Designing a minibinder against a BrnT family toxin

The starting design was a helical minibinder of 91 residues, which the model could not place with confidence on its target, a BrnT family toxin from Alphaproteobacteria. All structures and effects on binding described here were a prediction model's estimates, presumably reasonable but never measured.

The target sequence, possibly a single domain of the toxin: MEYEFDPAKDARNIAERGLSLALAPYVFEGLVHVVDDDRKDYGERRQVAFGLIRGRLFVCVFTDRGKVRRVISLRKANSREIAAYAPKDHV

The starting binder: SKKEEKYKKKAKKTVKKLKKKFNLSEKDEGALFIILKHVYSVAGENPEFSPEEAIAKYLKDVLDIPFEDEDKKEVKKIIKEVEEEVEEEED

This is the structural model for those sequences.
Amino acid sequence: MEYEFDPAKDARNIAERGLSLALAPYVFEGLVHVVDDDRKDYGERRQVAFGLIRGRLFVCVFTDRGKVRRVISLRKANSREIAAYAPKDHV
Amino acid sequence: SKKEEKYKKKAKKTVKKLKKKFNLSEKDEGALFIILKHVYSVAGENPEFSPEEAIAKYLKDVLDIPFEDEDKKEVKKIIKEVEEEVEEEED
């Protein structure tokens, strides 16, 4: 899988969140869940990946075309998303 | 390119200093190196961009390091030290 992203979006994501879109491979390495984003017709199939980096849940919006994964955004999961998708400690 | 190698060199040196200062793991080091390459690239192309602010956000929000104003001063000091070391290595 080859990862790509818009350098301008990456710079904005870093400035606003301290996160580079280049972290996306690590989100998929710790992948927990993927959902389709079907709320709108974006002109492309957008998906939302939830994955763990160092035990913290992150959210990556992306679209796939063949072997290329275009990363659109990356952020920390909010509390609702953590409750829904993060592994729970039952011990 | 020369610019990209300079950013990579700055990132490598910065990772080593941050790892020592904040006692980071090897796993944290790999992700941090990737982020720092992009942070330095953005800073090199954008004079208003604050690399210390972006690095501080990453340390706090991704690595969950307890982070005080003094720690932010240490990050700024480390960035300055790396800048000077890299400048000394150029002709």

Each design was made from, and compared with, the best one so far, called the parent sequence. All substitutions were in the binder, and residues of the toxin are always marked as the target's.

The first design combined V42→K in helix 2 with V62→S in helix 3. Without a settled pose, neither valine had known partners. The design ranked lower, and the start remained the parent sequence. Its placement was still uncertain, so no contacts explained the drop.

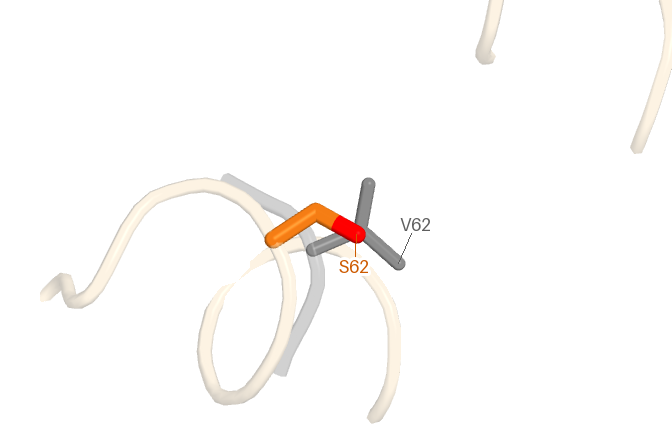
V62→S with the old binder laid onto the new pose, the old side chain gray and the new one orange; target residues, blue in close-ups, are too distant to appear. Each close-up shows one of several predicted models, with close polar atoms joined by dashes; the description keeps to bonds found in a majority of the models.

D28→E and H38→N changed two helix 2 residues that likewise had no assignable contacts. By the model, this design was less likely to bind. The longer acid and the small amide left the pose unresolved, and the cause unknown.

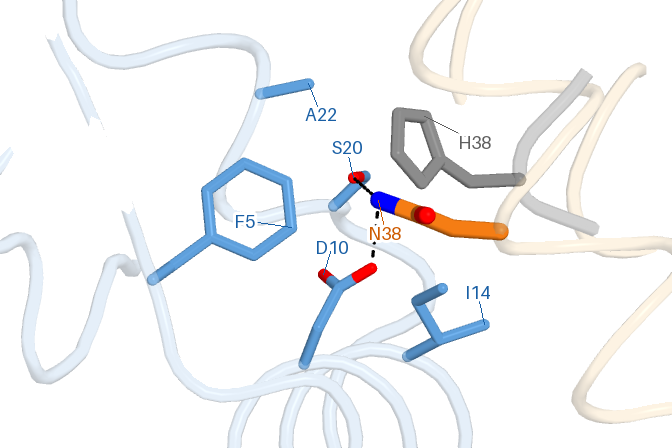
H38→N with target F5, D10, I14, S20 and A22.

Next came A31→L in helix 2 and D61→N in helix 3, again at positions with no defined partners. The design ranked higher and became the parent sequence. It had a confident pose, in which L31 lay against target R54 and N61 grazed target K76. The leucine offered more nonpolar surface and the asparagine removed a negative charge, but either or both could have been responsible.

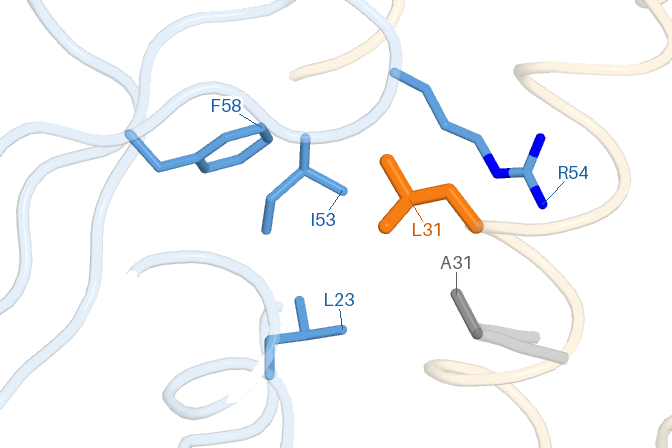
A31→L with target L23, I53, R54 and F58.

I35→L and K57→D replaced residues that rested on target L23 and target R17, respectively. The design ranked far lower, and the model could no longer place it reliably. An acid near an arginine might look attractive, but aspartate lacks the long carbon chain with which lysine can pack. That loss, or the altered branching at position 35, may have unseated the binder.

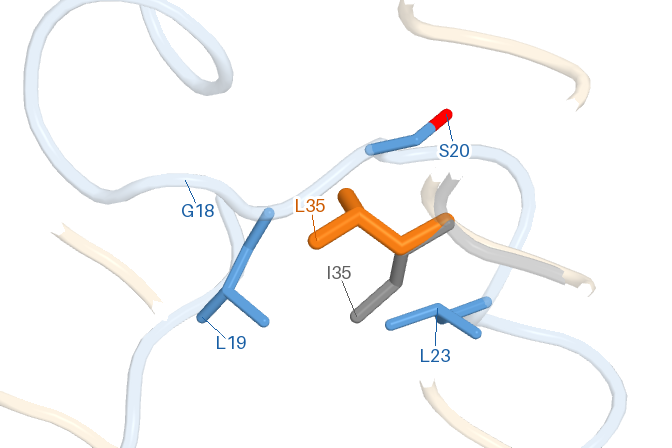
I35→L, laid onto the earlier design's pose, with target G18, L19, S20 and L23.

The single substitution I34→Y enlarged a helix 2 residue that touched target Y26. The model judged the result less likely to bind. Y34 kept that contact and added target A22, while binder I35, K57 and Y58 found new partners. However, H38 left target S20 and V62 left target L19, suggesting that the bulky ring shifted the binder at the expense of contacts elsewhere.

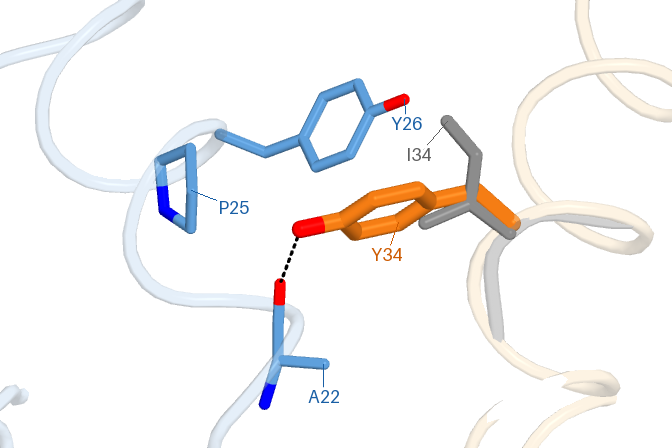
I34→Y, the old binder laid onto the new pose, with target A22, P25 and Y26.

I34→L altered the same neighbor of target Y26, alongside A54→S in helix 3, where the alanine just reached target I14 and G18. This design ranked lower. L34 still met target Y26, and S54 packed against target I14 and hydrogen-bonded to its backbone. These contacts did not explain the decline, though they showed that an added hydrogen bond was no guarantee of progress.

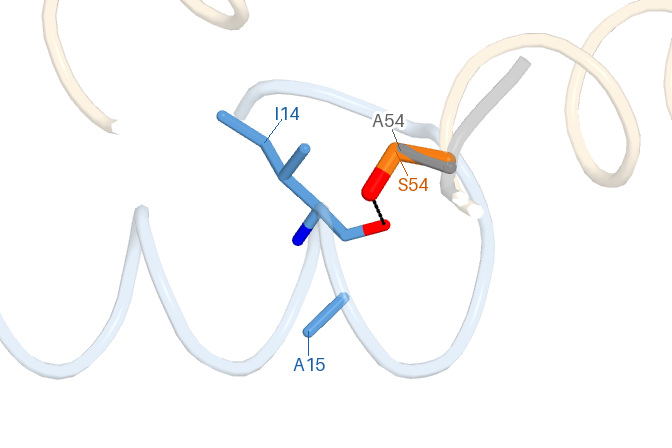
A54→S with target I14 and A15.

I34→F and V62→F put aromatic rings where the isoleucine had touched target Y26 and the valine target L19 and F58. Binding became less likely, by the model, and the pose became uncertain. The rings may have been too large, although size could not account for the earlier leucine result at position 34.

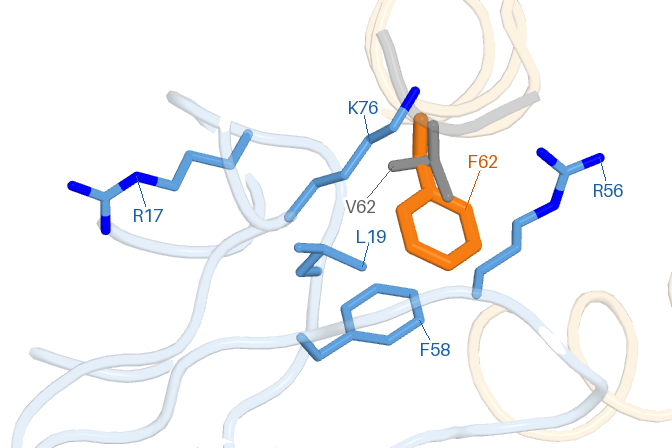
V62→F, laid onto the earlier design's pose, with target R17, L19, R56, F58 and K76.

Another design paired D28→Q with F49→Q. D28 had only brushed target R54, while F49, in a loop, covered target I14 and A15. It ranked below the parent sequence and had no dependable placement. Losing a nonpolar cover for the target helix was one plausible cause, and losing a charge near the arginine was another.

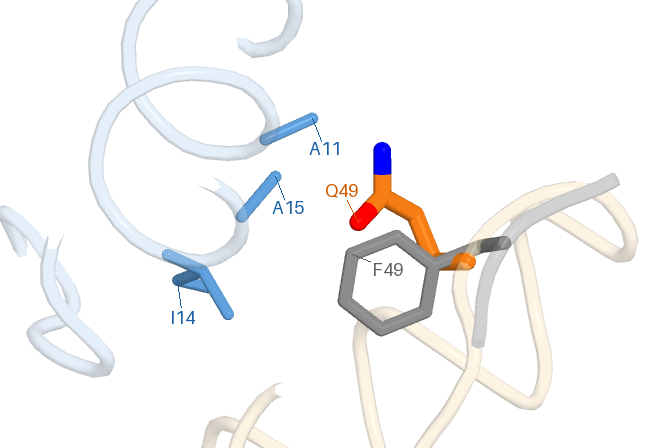
F49→Q with target A11, I14 and A15.

F49→Y added a hydroxyl to the ring over target I14 and A15, while N61→D restored the starting residue at the edge of target K76. By the model, this design was far less likely to bind. No clear pose remained. Burying a hydroxyl can be costly, and every design with D61 had lacked a settled pose, but the two effects could not be separated.

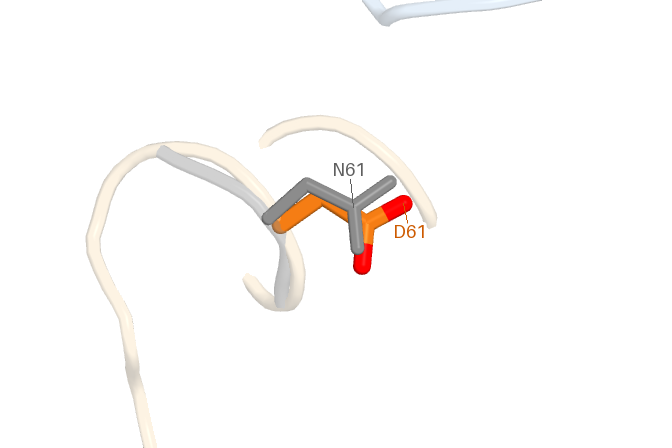
N61→D, laid onto the earlier design's pose, with no target residue near enough to draw.

I35→N exchanged a nonpolar helix 2 residue, which leaned on target L23, for a small amide. The design ranked far higher and became the parent sequence. N35 still touched target L23 and now hydrogen-bonded to the backbone of target G18 and S20. Loops often expose backbone groups that need polar partners, and asparagine probably satisfied these as isoleucine could not. Because it came alone, this substitution earned the credit.

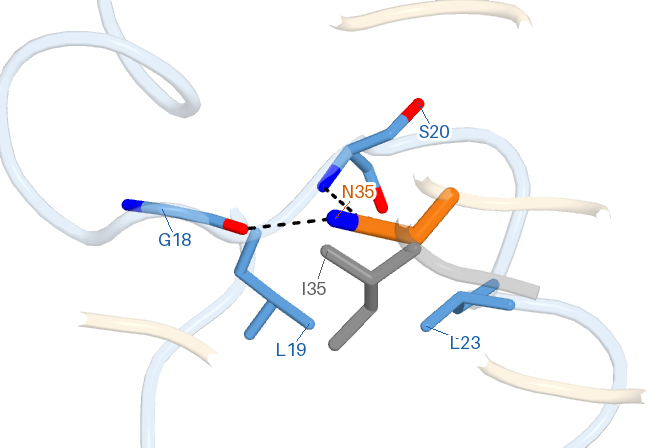
I35→N with target G18, L19, S20 and L23.

L31→I and K57→N followed. In the new parent sequence, L31 contacted target Y26 and R54, while K57 lay along target R17 and hydrogen-bonded to the backbone of target A15. The ranking was about the same, and neither substitution was kept. I31 sat against target L23 and Y26, N57 only skimmed target E16, R17 and G18, and binder Y58 lost target G18. The lysine's hydrogen bond therefore seemed dispensable, unless the isoleucine compensated.

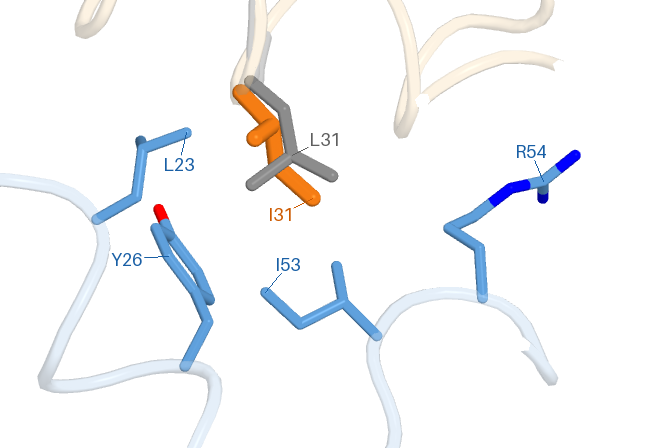
L31→I with target L23, Y26, I53 and R54.

Y58→R replaced a helix 3 ring lying across target G18, L19 and L23, and D64→A removed a loop acid that formed salt bridges with target R56 and K76. The model rated the design far less likely to bind and found no convincing pose. Placing a charge on a nonpolar patch and withdrawing one from a basic patch could each have done harm.

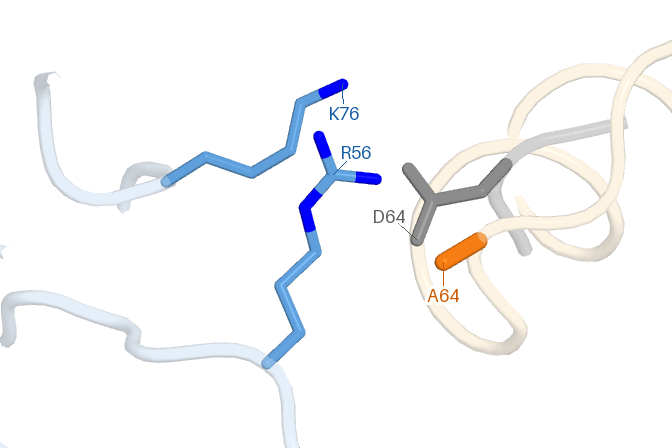
D64→A with target R56 and K76.

In helix 2, L31→N changed the contact with target Y26 and R54, and H38→L the contact with target S20 and A22. This design ranked far lower. N31 touched target I53 and R54, hydrogen-bonding to the backbone of the former, and L38 added target L23 to the histidine's partners. Among shifts elsewhere, F49 lost its packing and K57 its hydrogen bond with target A15. Leucine may have suited the partly polar surroundings of position 38 poorly, though N31 could have shared the blame.

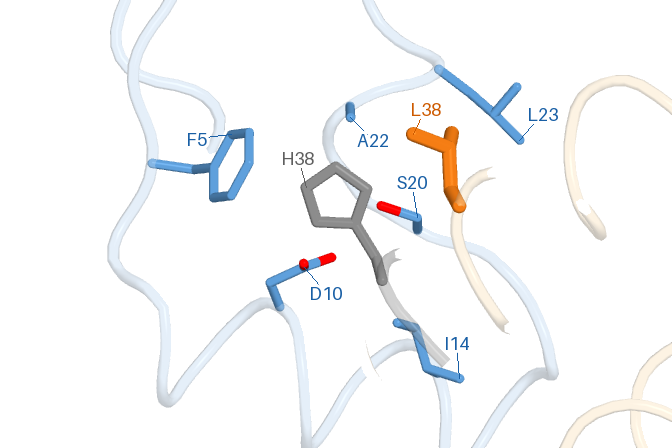
H38→L with target F5, D10, I14, S20, A22 and L23.

V42→A shortened a helix 2 side chain that rested on target A11. The design was about as likely to bind, by the model, so the parent sequence stayed. A42 hardly reached target A11, which suggested that this contact contributed little.

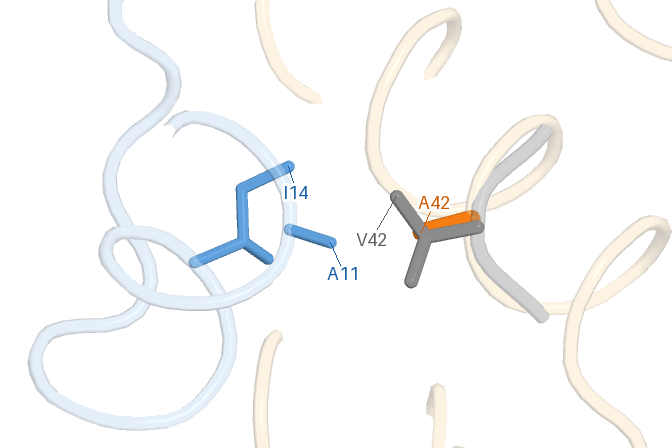
V42→A with target A11 and I14.

L31→I returned, now with A54→G. The leucine had met target Y26 and R54, and the alanine had lightly touched target I14 and G18. The pair ranked lower. I31 lay against target I53 and R54, and G54 kept the faint contacts. Binder V39 and V42 gained target I14, while K57 lost its hydrogen bond to target A15. Since I31 had appeared in a neutral design, suspicion fell on glycine, which tends to destabilize helices.

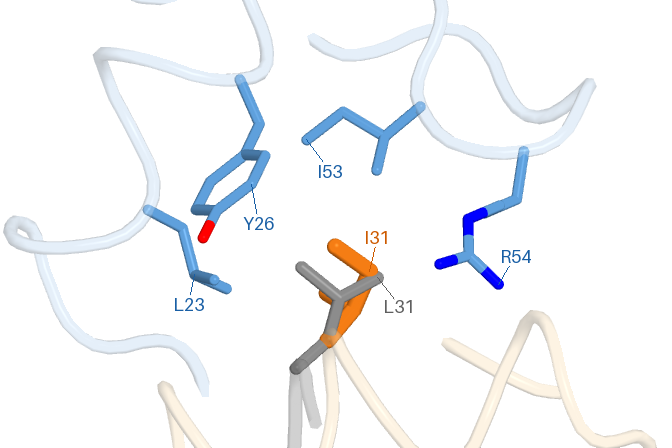
L31→I with target L23, Y26, I53 and R54.

L31→Q alone put a polar side chain in place of the leucine beside target Y26 and R54. The ranking was essentially unchanged, and leucine was retained. Q31 touched only target Y26. Apparently this position did not require a strictly nonpolar residue, perhaps because glutamine's methylene groups could still meet the ring.

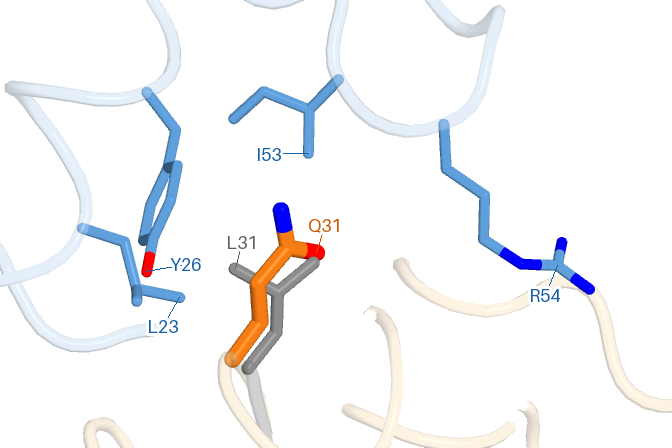
L31→Q with target L23, Y26, I53 and R54.

H38→R was combined with V62→I. The histidine had contacted target S20 and A22, while the valine had touched target F58 and made a backbone hydrogen bond with target R56. By the model, this design was more likely to bind, and it became the parent sequence. R38 packed against target F5 and S20 and formed a salt bridge with target D10, while I62 fitted among target L19, F58 and K76. Charge pairing, fuller packing or both probably helped.

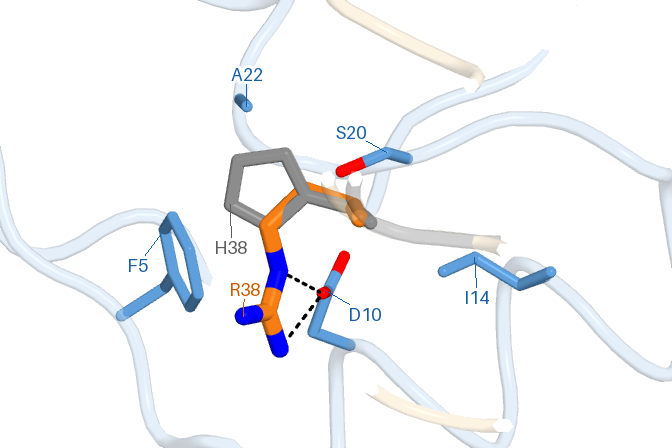
H38→R with target F5, D10, I14, S20 and A22.

R38→I and F49→L replaced the arginine that engaged target F5, D10 and S20 and the ring over target I14 and A15. The design ranked far lower. I38 touched target S20 and A22 with no salt bridge, and L49 met target A11 and I14. Some contacts formed elsewhere, but D28 lost a salt bridge with target R54, L31 left target Y26 and K57 left target R17. The missing charge and the smaller loop residue were both plausible causes.

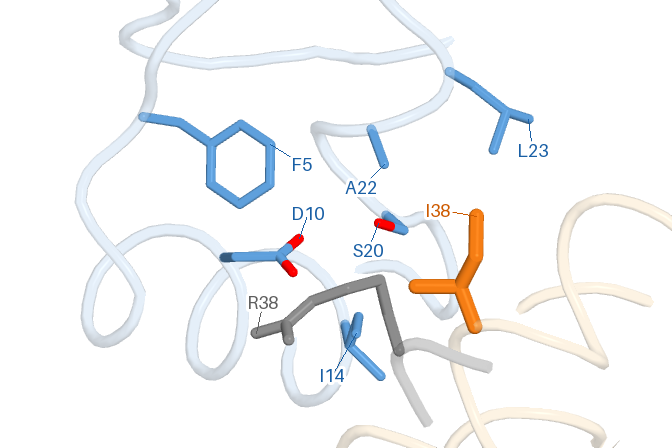
R38→I with target F5, D10, I14, S20, A22 and L23.

The best design overall thus carried A31→L, I35→N, H38→R, D61→N and V62→I. It ranked far higher than the start and had a confident predicted interface.

Its sequence: SKKEEKYKKKAKKTVKKLKKKFNLSEKDEGLLFINLKRVYSVAGENPEFSPEEAIAKYLKNILDIPFEDEDKKEVKKIIKEVEEEVEEEED

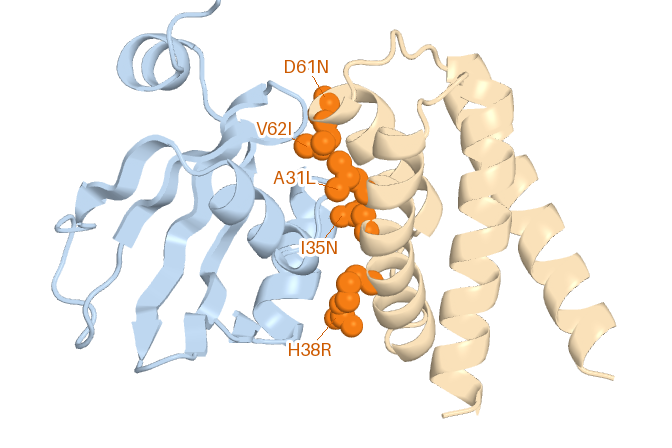
The final complex, with the target pale blue, the binder pale orange and the side chains that differ from the start as orange spheres.

The predictions favored a binder that laid helices 2 and 3 against the target's G18 to S20 loop and its surroundings. The clearest preference was for asparagine at binder position 35, bonding to that loop's backbone. Around it, the favored design supplied nonpolar packing: I34 on target L23 and Y26, F49 on target I14 and A15, Y58 on target G18 and L19, and a medium-sized branched residue at 62 on target L19 and F58. Complementary charges completed the site, with R38 facing target D10, D28 facing target R54 and D64 facing target R56 and K76, while position 61 held a neutral amide. Most of these assignments came from paired substitutions and were less certain than N35.

Position 31 tolerated glutamine and position 42 alanine. The predictions disfavored every design that replaced I34 or F49, along with those carrying an aliphatic residue at 38, glycine or serine at 54, aspartate at 57 or 61, serine or phenylalanine at 62, or arginine at 58 together with loss of the acid at 64.